Student: Here are the two proteins, each numbered sequentially along the chain shown. The target is a bacterial 1-acyl-sn-glycerol-3-phosphate acyltransferase, and the binder is a nanobody.
Target sequence: MTLTSHIIVLLAKMFSGFTVRWVDCQPDTCQRIYFANHTSHLDAVVLWSALPHEIRSLTRPVAAKDYWTGSWFKEHIARSFNALLIDRKEIKVHKSPIDIMIRQMGDLYSLIVFPEGSRSAGEEMSDFKSGLYYLGKKRPDLELVPVYIENLNRILPRGEVLPVPLLSCITIGAPIFLETGEPKADFLRRARQAVLQLKEV
Starting binder sequence: QVQLVESGGGLVQAGGSLRLSCAASGSISYIYTMGWYRQAPGKQRELVAAIYGDGYIEYADSVKGRFTLSRDNAKNTVYLQMNSLKPEDTAVYYCNVDTEDEYWGQGTQVTVSS

Computed backbone of the complex, before any changes:
């Protein structure tokens, strides 16, 4: 959409070298919730950039407000890919980030979410947090699309920054739905397994 | 972190009423739902009632029509009004706040004598 968003997409493609595979899922502009593992600061940008332009323009990555509002540069980037920033520092029984997400989706936007809640420190994917379940509960009509992100060029521990291409492989898999009456823990395990299964495809 | 303060349990005759309250405090997490679960000895913990941020309330089938969940938004507090209590409602009742992480109260005993 914006000039800045085109530059971000171009830079992501130049520096990440990502490959995108759609496995038992077709690209579609219909509303979806893409949920992915999270191992890198750039995962949101890489996945967002990997979507076809028509889908990308209708898709908003969900991210923590406190991370993306710490500097002017971060705020500019977040605006450029139309991120949906969620404030996680306030507790209110009548406020829910799910209600904010649902309102901001309307009948138009898809979301990208990272249900681990934070980046994985080890090789093993963390258990999924409750948010994905409540999204499925509020919008049982929406396809929940598992995505596996593999970052292949992480040769510098501790997050050192070098002008080195990052190679990512993004696998987008068959949609799932929250089933009627499915307990939260069972659904979150099934969703996590749906992402893990894409590692082997 | 989220802190949960429960009150209101006790012993009551069958057909009687009790009112549980749970106040949430802290500054760390969003709330997806807040409500009550119960666990009888040797049984799995089960949902009793939960309220969502938008005000929708989910009840277990076994308590519909007898229990009423309500919320005081200013105090971040939920109340469970339990009417027409039966001996099978005897359990430890736990306040639950579901955010990205789950938080549980210490539990309050409700005993319904026949």
């Amino acid at each position: 959409m914006t000039l800045t968003s085109h530059i971000i997409v171009l830079l992501a493609k130049m520096f990440s070298g990502f490959t995108v595979r759609w496995v038992d899922c077709q690209p579609d502009t219909c509303q979806r919730i893409y949920f992915a593992n999270h191992t890198s600061h750039l995962d949101a940008v890489v996945l967002w950039s990997a979507l076809p332009h028509e889908i990308r323009s209708l898709t908003r990555p969900v991210a923590a407000k406190d991370y993306w509002t710490g500097s002017w540069f971060k705020e500019h980037i977040a605006r450029s890919f139309n991120a949906l920033l969620i404030d996680r520092k306030e507790i209110k029984v009548h406020k829910s980030p799910i209600d904010i997400m649902i309102r901001q989706m309307g009948d138009l936007y898809s979301l990208i979410v990272f249900p681990e809640g934070s980046r994985s420190a080890g090789e093993e994917m963390s258990d999924f947090k409750s948010g994905l379940y409540y999204l499925g509960k509020k919008r049982p009509d929406l396809e929940l699309v598992p995505v596996y992100i593999e970052n292949l060029n992480r040769i510098l521990p501790r997050g050192e920054v070098l002008p080195v291409p990052l190679l990512s492989c993004i696998t987008i898999g068959a949609p799932i739905f929250l089933e009627t009456g499915e307990p939260k823990a069972d659904f979150l395990r099934r969703a996590r397994q749906a992402v893990l299964q894409l590692k082997e495809v | 972190q989220v802190q949960l303060v429960e009150s209101g349990g006790g012993l009551v005759q069958a057909g009687g009423s009790l009112r549980l309250s749970c106040a949430a405090s802290g500054s760390i997490s969003y709330i997806y739902t807040m409500g009550w679960y119960r666990q009888a000895p040797g049984k799995q913990r089960e949902l009793v009632a939960a309220i969502y941020g938008d005000g929708y309330i989910e009840y277990a089938d076994s308590v519909k029509g007898r229990f009423t969940l309500s919320r005081d938004n200013a105090k971040n507090t939920v109340y469970l009004q339990m009417n027409s209590l039966k001996p099978e409602d005897t359990a430890v009742y736990y306040c639950n706040v579901d955010t990205e992480d789950e938080y549980w109260g210490q539990g309050t005993q409700v005993t319904v004598s026949s």
Where do they meet?

Tutor: On the target, the site joins a loop, Ile91 to Ser96, to helical residues Pro97 to Asp99, Ser130, Gly131, Tyr134, Lys137, Lys138 and Lys184. It is rich in positive charge, with greasy and aromatic patches between. The binder's CDR1 lies over the loop and Tyr134. In CDR2, Asp54 and Glu58 pair with Lys138 and Lys137, and in CDR3, Asp98 and Glu102 pair with Lys184. Everything here, structures and binding outcomes alike, is computed; nothing was measured.

Student: Start with Asp54 in CDR2. Does D54R represent an improvement in binding?

Tutor: No, a large regression is predicted, so Asp54 stays. Asp54 forms a salt bridge with the target's Lys138, and its backbone hydrogen-bonds to Asp99, although the two acids sit close together. The model finds no reliable placement for Arg54. A likely reason is that arginine brings positive charge towards a lysine.

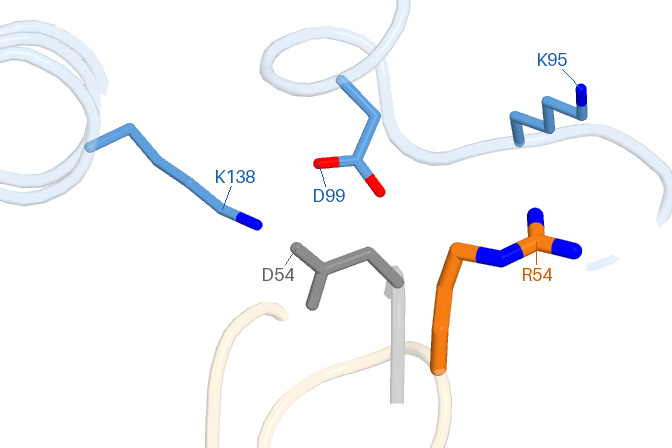
Close-up of D54R, with the old side chain gray, the new one orange, and the target's Lys95, Asp99 and Lys138 blue. Throughout, dashed lines are the polar contacts of just the one model drawn; the description keeps to bonds found in a majority of the models.

Student: What about removing the charge but keeping the size? Is D54N expected to increase affinity?

Tutor: No; no clear change is expected, and the starting design remains the best so far. Asn54 has little contact with Lys138, so the salt bridge goes. The modelled pose also shifts: binder Tyr30 gains Val93 and Ser96 but loses Arg88, Ile31 gains a backbone pairing with Val93, and Tyr32 loses Pro97. Perhaps the gains offset the lost charge pair.

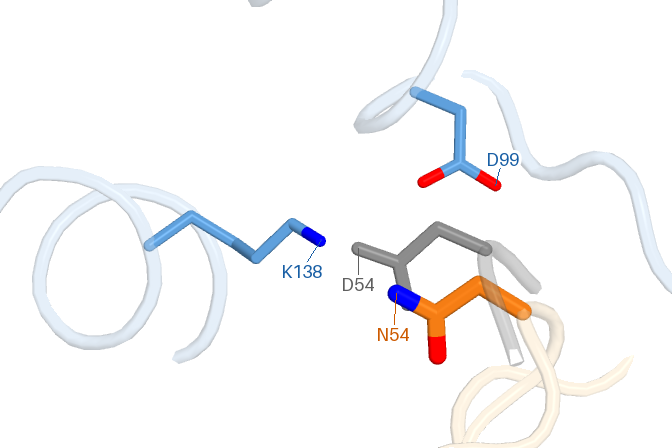
Close-up of D54N, showing the target's Asp99 and Lys138.

Student: Next, I28N/E58G, one mutation in CDR1 and one in CDR2. Do they make the association less stable?

Tutor: Yes, it is predicted to become less stable, so neither is kept. Ile28 only grazes the target's Lys89, while Glu58 forms a salt bridge with Lys137. Neither new residue gets a dependable position in the model. Glycine has no side chain to pair with Lys137, which may matter, but the two mutations can't be separated.

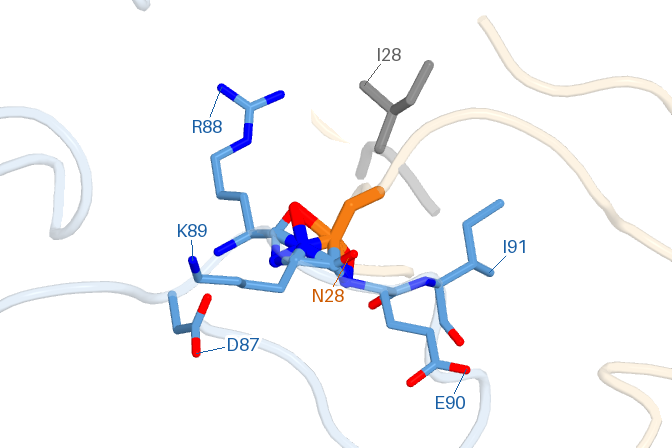
Close-up of I28N, showing the target's Asp87, Arg88, Lys89, Glu90 and Ile91.

Student: Now Y30F/E100D, in CDR1 and CDR3. Is this variant an improvement?

Tutor: Yes, an improvement is predicted, and both mutations carry forward. Tyr30 touches Ile86, Arg88 and Pro97, and its side chain hydrogen-bonds to the backbone of Asp87 and Arg88. Phe30 gives up those bonds and rests on Arg88, Ile91 and Pro97. Glu100 lies against Lys129; Asp100 keeps that contact and adds a salt bridge with Arg88. The nonpolar ring may suit Ile91 and Pro97, but the credit is shared.

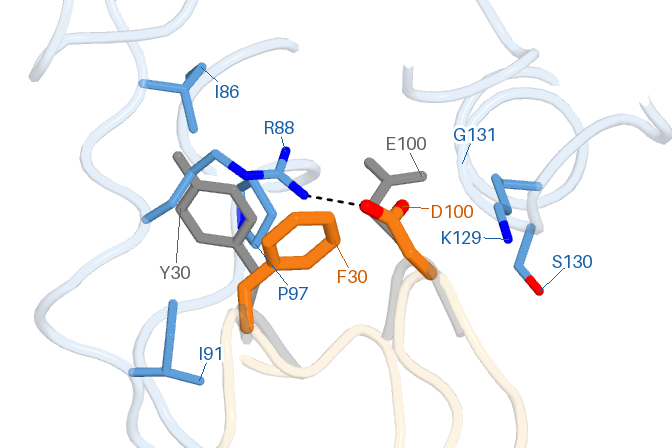
Close-up of Y30F and E100D, showing the target's Ile86, Arg88, Ile91, Pro97, Lys129, Ser130 and Gly131.

Student: From there, G53S/D100T changes CDR2 and CDR3. Is higher affinity expected?

Tutor: Yes, an increase is expected, and the best design so far now has Phe30, Ser53 and Thr100. Gly53 makes only slight contacts; Ser53 touches His94 and hydrogen-bonds to Asp99, as a small polar side chain can. Thr100 loses Asp100's salt bridge with Arg88. Elsewhere, Ile31 gains a backbone pairing with Val93, while Tyr32 gains Ser96 but loses Pro97 and Gly131. Neither mutation can claim the gain alone.

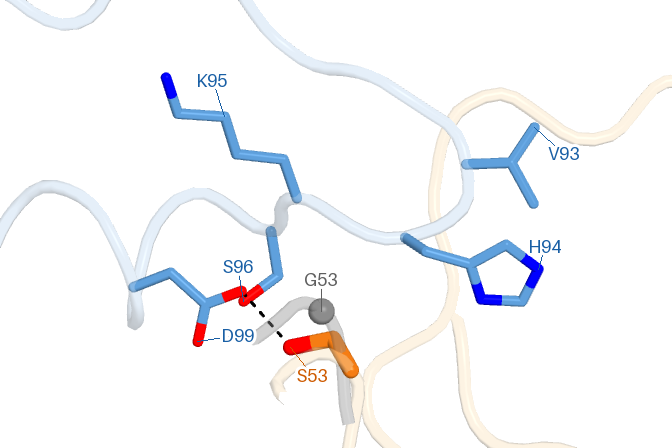
Close-up of G53S, showing the target's Val93, His94, Lys95, Ser96 and Asp99.

Student: I31V/E58Q trims a CDR1 side chain and neutralizes a CDR2 acid. Does it make the association less stable?

Tutor: Yes, much less stable, according to the prediction, so both are dropped. Ile31 sits against the target's Val93 and pairs with it backbone to backbone; Glu58 holds Lys137 by charge. The model can't place either replacement with any certainty. Glutamine can't form that salt bridge, and valine offers less greasy surface, but this pair doesn't say which matters more.

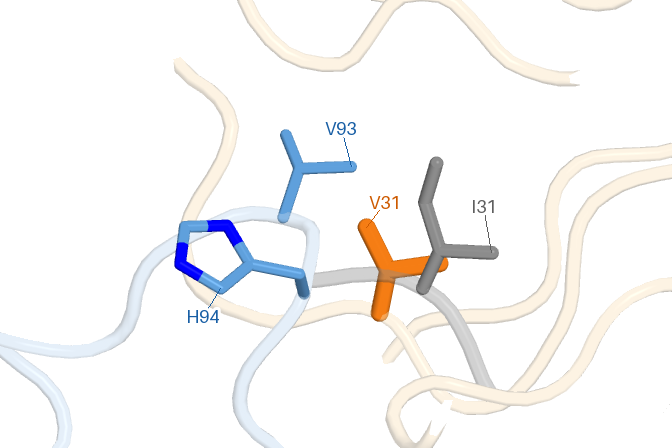
Close-up of I31V, showing the target's Val93 and His94.

Student: Then try position 31 alone. Does I31T represent an improvement?

Tutor: No, a large regression is predicted, and Ile31 stays. No trustworthy pose emerges for Thr31, so its contacts can't be read. Threonine is smaller and more polar than isoleucine, which probably suits Val93 less well.

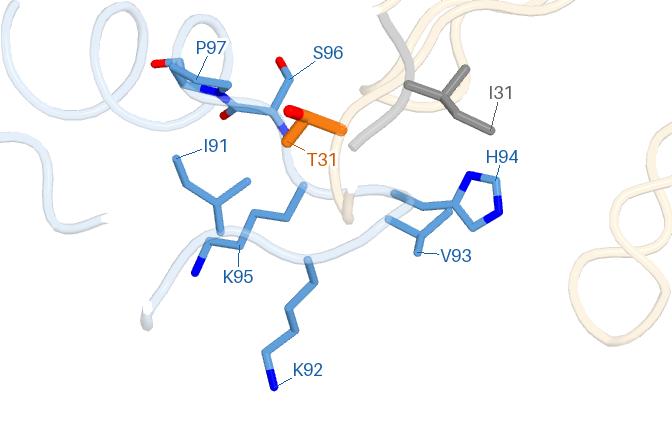
Close-up of I31T laid onto the earlier design's pose, showing the target's Ile91, Lys92, Val93, His94, Lys95, Ser96 and Pro97.

Student: F30Y/Y56N restores the tyrosine at 30 and changes Tyr56 in CDR2. Is affinity expected to rise?

Tutor: No; no clear change is expected, so Phe30 and Tyr56 remain. Phe30 and Tyr30 both rest on Ile91, Val93, Ser96 and Pro97, and neither Tyr56 nor Asn56 holds a steady target contact. With the contacts alike, the extra hydroxyl at 30 seems to add little.

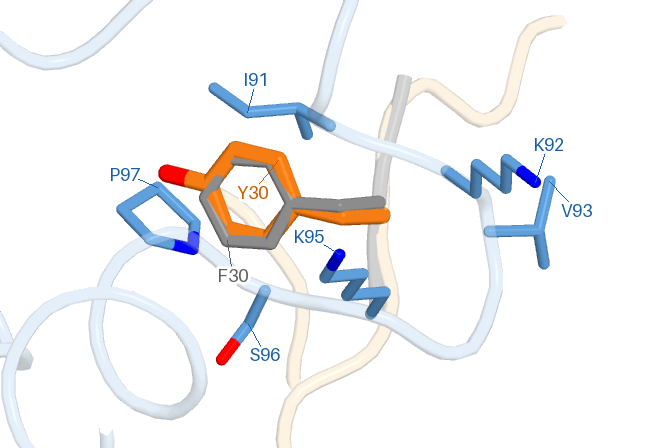
Close-up of F30Y, showing the target's Ile91, Lys92, Val93, Lys95, Ser96 and Pro97.

Student: Ser29 in CDR1 lies near the loop. Does S29M make the association less stable?

Tutor: Yes, much less stable by prediction, so Ser29 stays. Ser29 just brushes Ile91, Lys92 and Val93, and the model offers no dependable pose for Met29. The longer side chain may simply lack room there.

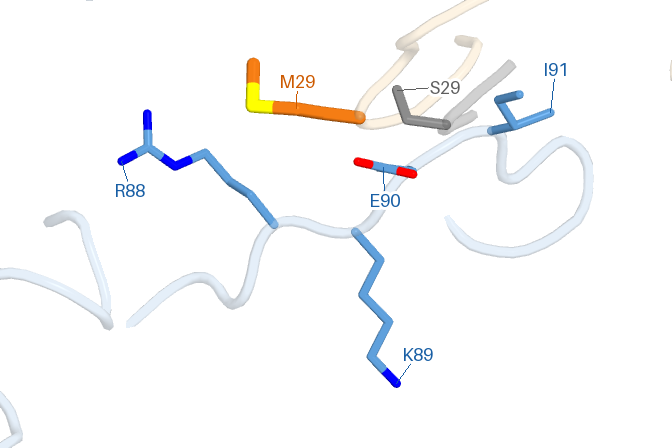
Close-up of S29M, showing the target's Arg88, Lys89, Glu90 and Ile91.

Student: How about Y32N/E102D, in CDR1 and CDR3? Is it an improvement?

Tutor: No, a regression is predicted, and neither is kept. Tyr32 spreads over Ser96, Ile98, Ser130 and Tyr134. Asn32 hydrogen-bonds to Ser96 and still touches Tyr134, but loses Ile98 and Ser130. Asp102 keeps Glu102's salt bridge with Lys184, and Thr99 gains a backbone hydrogen bond to Ser130. The lost aromatic surface is a plausible cause, though the mutations came together.

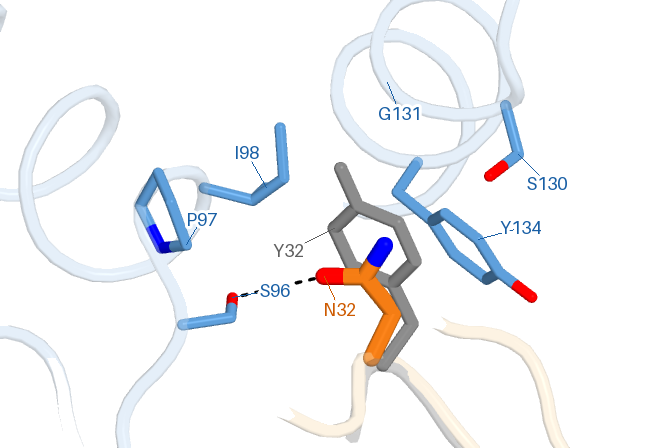
Close-up of Y32N, showing the target's Ser96, Pro97, Ile98, Ser130, Gly131 and Tyr134.

Student: Back to 54, with a CDR1 partner: I28L/D54Q. Is an increase in affinity expected?

Tutor: No; a large decrease is expected, so Ile28 and Asp54 stay. In the best design so far, Ile28 touches Val93, and Asp54 pairs with Lys138 while sitting near Asp99. Neither replacement is placed reliably. Glutamine gives up the charge pair, but that may not be the whole story, since D54N also did so at little predicted cost.

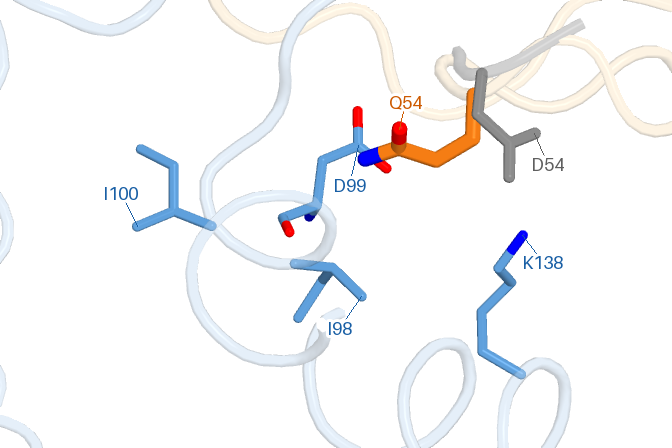
Close-up of D54Q laid onto the earlier design's pose, showing the target's Ile98, Asp99, Ile100 and Lys138.

Student: And a large aromatic there, D54W? Does it weaken the association?

Tutor: No, the association is predicted to become more stable, and Trp54 joins the best design so far. It trades the salt bridge with Lys138, and the acid's closeness to Asp99, for broad contact with Tyr134, Lys137 and Lys138. Thr33 loses its hydrogen bond to Tyr134, and Ser53 its contact with His94. The larger aromatic surface probably outweighs those losses.

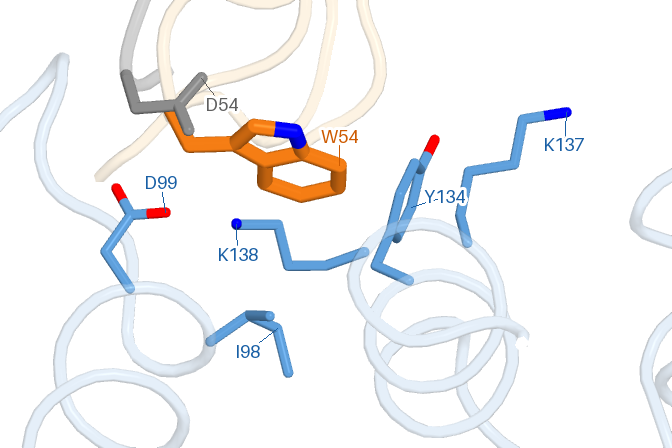
Close-up of D54W, showing the target's Ile98, Asp99, Tyr134, Lys137 and Lys138.

Student: Next to it, Y56D puts an acid in CDR2. Does that improve binding?

Tutor: Yes, an improvement is predicted, and Asp56 is carried forward. Tyr56 has no steady target contact, whereas Asp56 forms a salt bridge with Lys138. Trp54 also gains contact with Ile98. Opposite charges meeting is the likely reason.

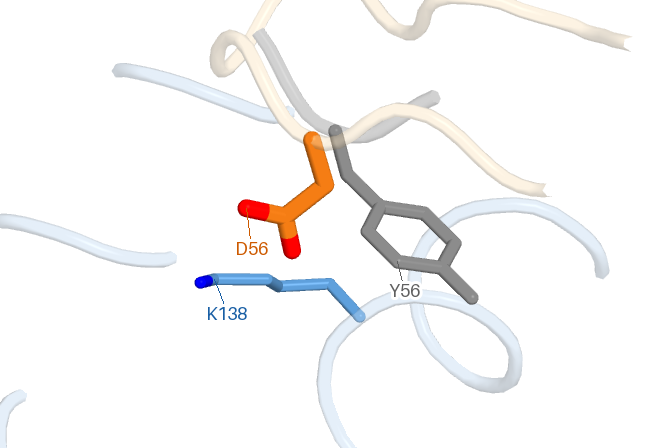
Close-up of Y56D, showing the target's Lys138.

Student: With those in place, is I31T/E58K expected to increase affinity?

Tutor: No; a large decrease is expected, and both are rejected. Thr31 loses Ile31's hold on Val93 and only skims Ser96, while Lys58 swaps a salt bridge with Lys137 for like charges side by side. The pose shifts too, costing Asp56 its salt bridge, Tyr32 its contact with Ser96 and Arg71 its contact with His94. Charge repulsion probably contributes, but I31T alone was also predicted to be harmful.

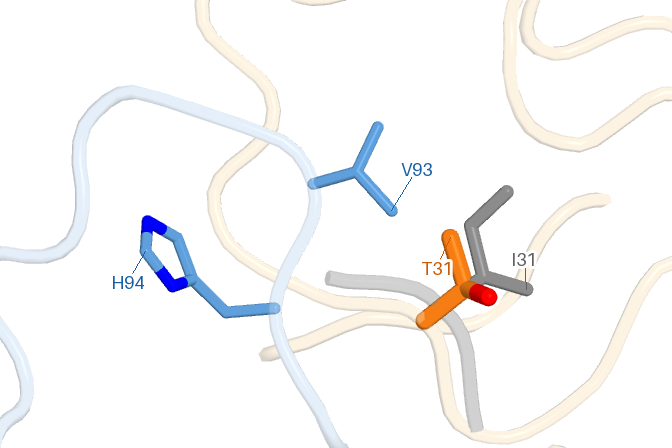
Close-up of I31T, showing the target's Val93 and His94.

Student: Y32M/D98E changes CDR1 and CDR3. Does the association become less stable?

Tutor: Yes, much less stable in the prediction, so Tyr32 and Asp98 stay. Met32 keeps Ile98 and Tyr134 but loses Ser96 and Ser130. Glu98 keeps the salt bridge with Lys184 and the contacts with Tyr134, and adds a hydrogen bond to Ser130. Ile31 loses its hold on Val93, and Asp56 its salt bridge. Losing the aromatic ring at 32 may be the larger problem, but the pair leaves that open.

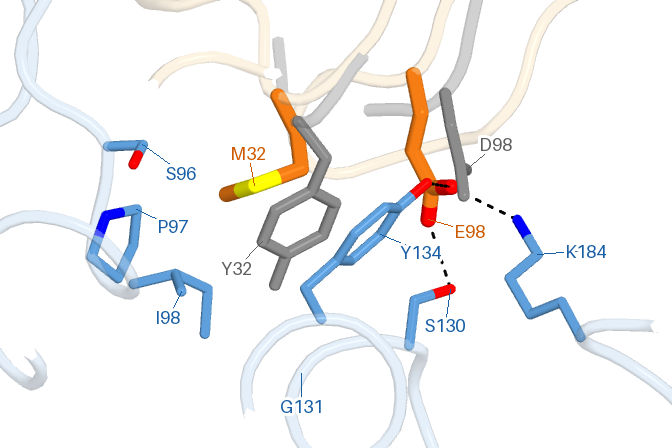
Close-up of Y32M and D98E, showing the target's Ser96, Pro97, Ile98, Ser130, Gly131, Tyr134 and Lys184.

Student: Position 100 held an aspartate earlier. Is T100D an improvement?

Tutor: No, a regression is predicted, and Thr100 stays. Thr100 has no steady target contact, while Asp100 gains a salt bridge with Arg88. Arg71 does lose its contact with His94, but the contacts don't really explain this result.

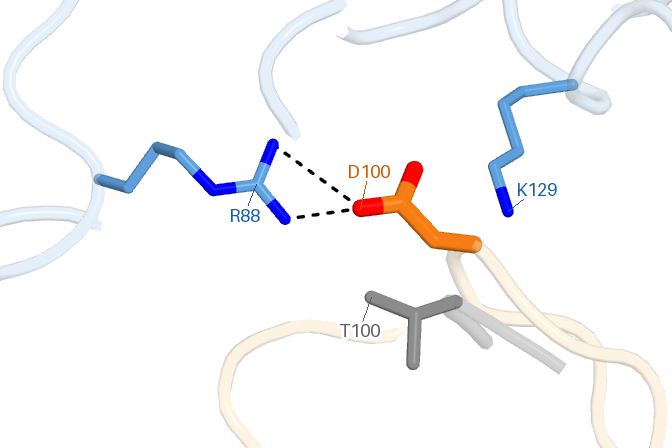
Close-up of T100D, showing the target's Arg88 and Lys129.

Student: S53G/W54S strips back two CDR2 residues. Is it expected to raise affinity?

Tutor: No; a large decrease is expected, so both are refused. Ser53 hydrogen-bonds to Ser96 and Asp99, and Gly53 retains only faint contact. Trp54 covers Ile98, Tyr134, Lys137 and Lys138, where Ser54 has just a hydrogen bond to Lys138. Tyr52 also loses Lys137. New hydrogen bonds from Thr33 to Tyr134 and Arg71 to His94 don't seem to compensate for the lost surface.

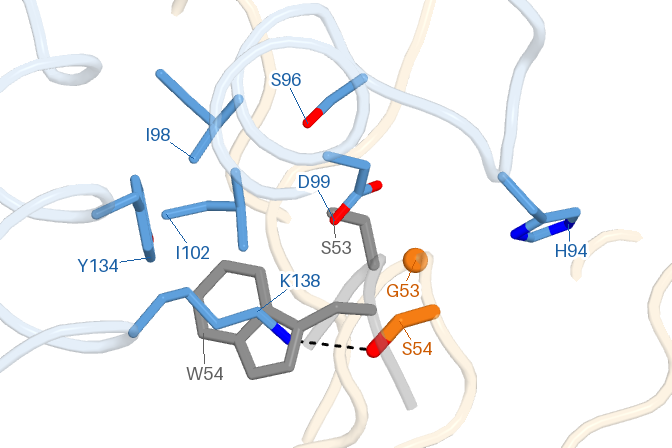
Close-up of S53G and W54S, showing the target's His94, Ser96, Ile98, Asp99, Ile102, Tyr134 and Lys138.

Student: And W54S alone? Does it make the association less stable?

Tutor: Yes, much less stable by prediction, and Trp54 stays. Ser54 only grazes Asp99 and Lys138. So losing the tryptophan is enough for a large predicted drop, probably because serine is too small to replace its aromatic surface.

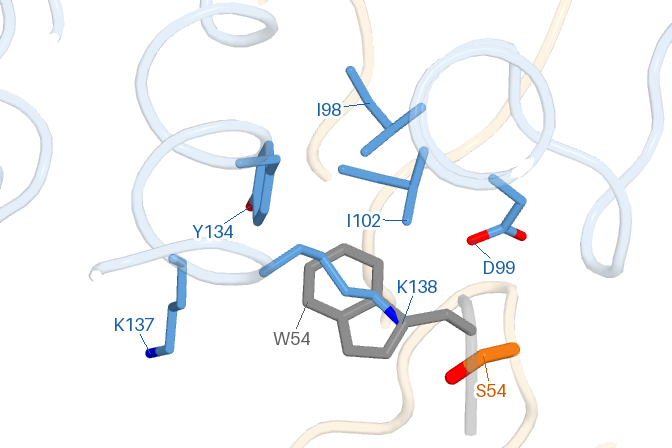
Close-up of W54S, showing the target's Ile98, Asp99, Tyr134, Ile102, Lys137 and Lys138.

Student: Which design comes out best overall?

Tutor: The one carrying Y30F, G53S, D54W, Y56D and E100T, predicted to bind far better than the start.
Final binder sequence: QVQLVESGGGLVQAGGSLRLSCAASGSISFIYTMGWYRQAPGKQRELVAAIYSWGDIEYADSVKGRFTLSRDNAKNTVYLQMNSLKPEDTAVYYCNVDTTDEYWGQGTQVTVSS

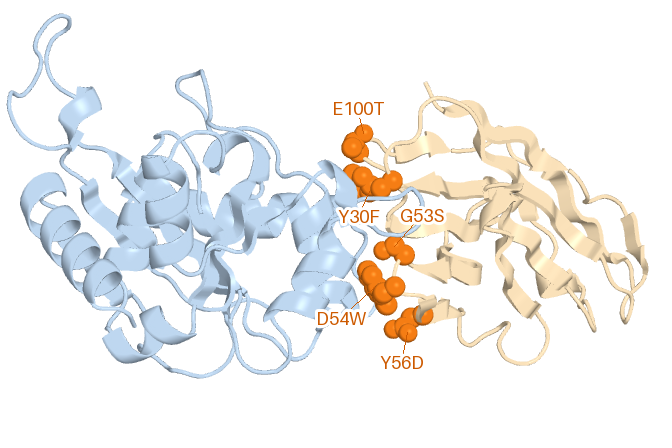
The whole final complex, target pale blue and binder pale orange, with the side chains that differ from the start as orange spheres.

Student: So what does this target want from a binder?

Tutor: The predictions favor greasy and aromatic side chains over the loop and Tyr134, ringed by acids facing the lysines. At 31, keep isoleucine against Val93: threonine fails alone, and valine failed alongside another mutation. At 32, tyrosine looks best, though asparagine and methionine were tried only with CDR3 changes. At 30, an aromatic ring fits, with or without the hydroxyl.

At 54, tryptophan is the clearest preference; avoid arginine or serine there. A small polar serine at 53 seems to help near Asp99, but it was never tested alone. At 56, aspartate suits Lys138. At 58, keep glutamate for Lys137: glycine, glutamine and lysine all came out worse, though always with a second mutation. Acids at 98 and 102 face Lys184, and their best length remains unsettled.

Avoid bulk at 29 and positive charge facing the lysines. And don't assume every new salt bridge helps: at 100, threonine is favored over aspartate, for reasons the contacts don't show.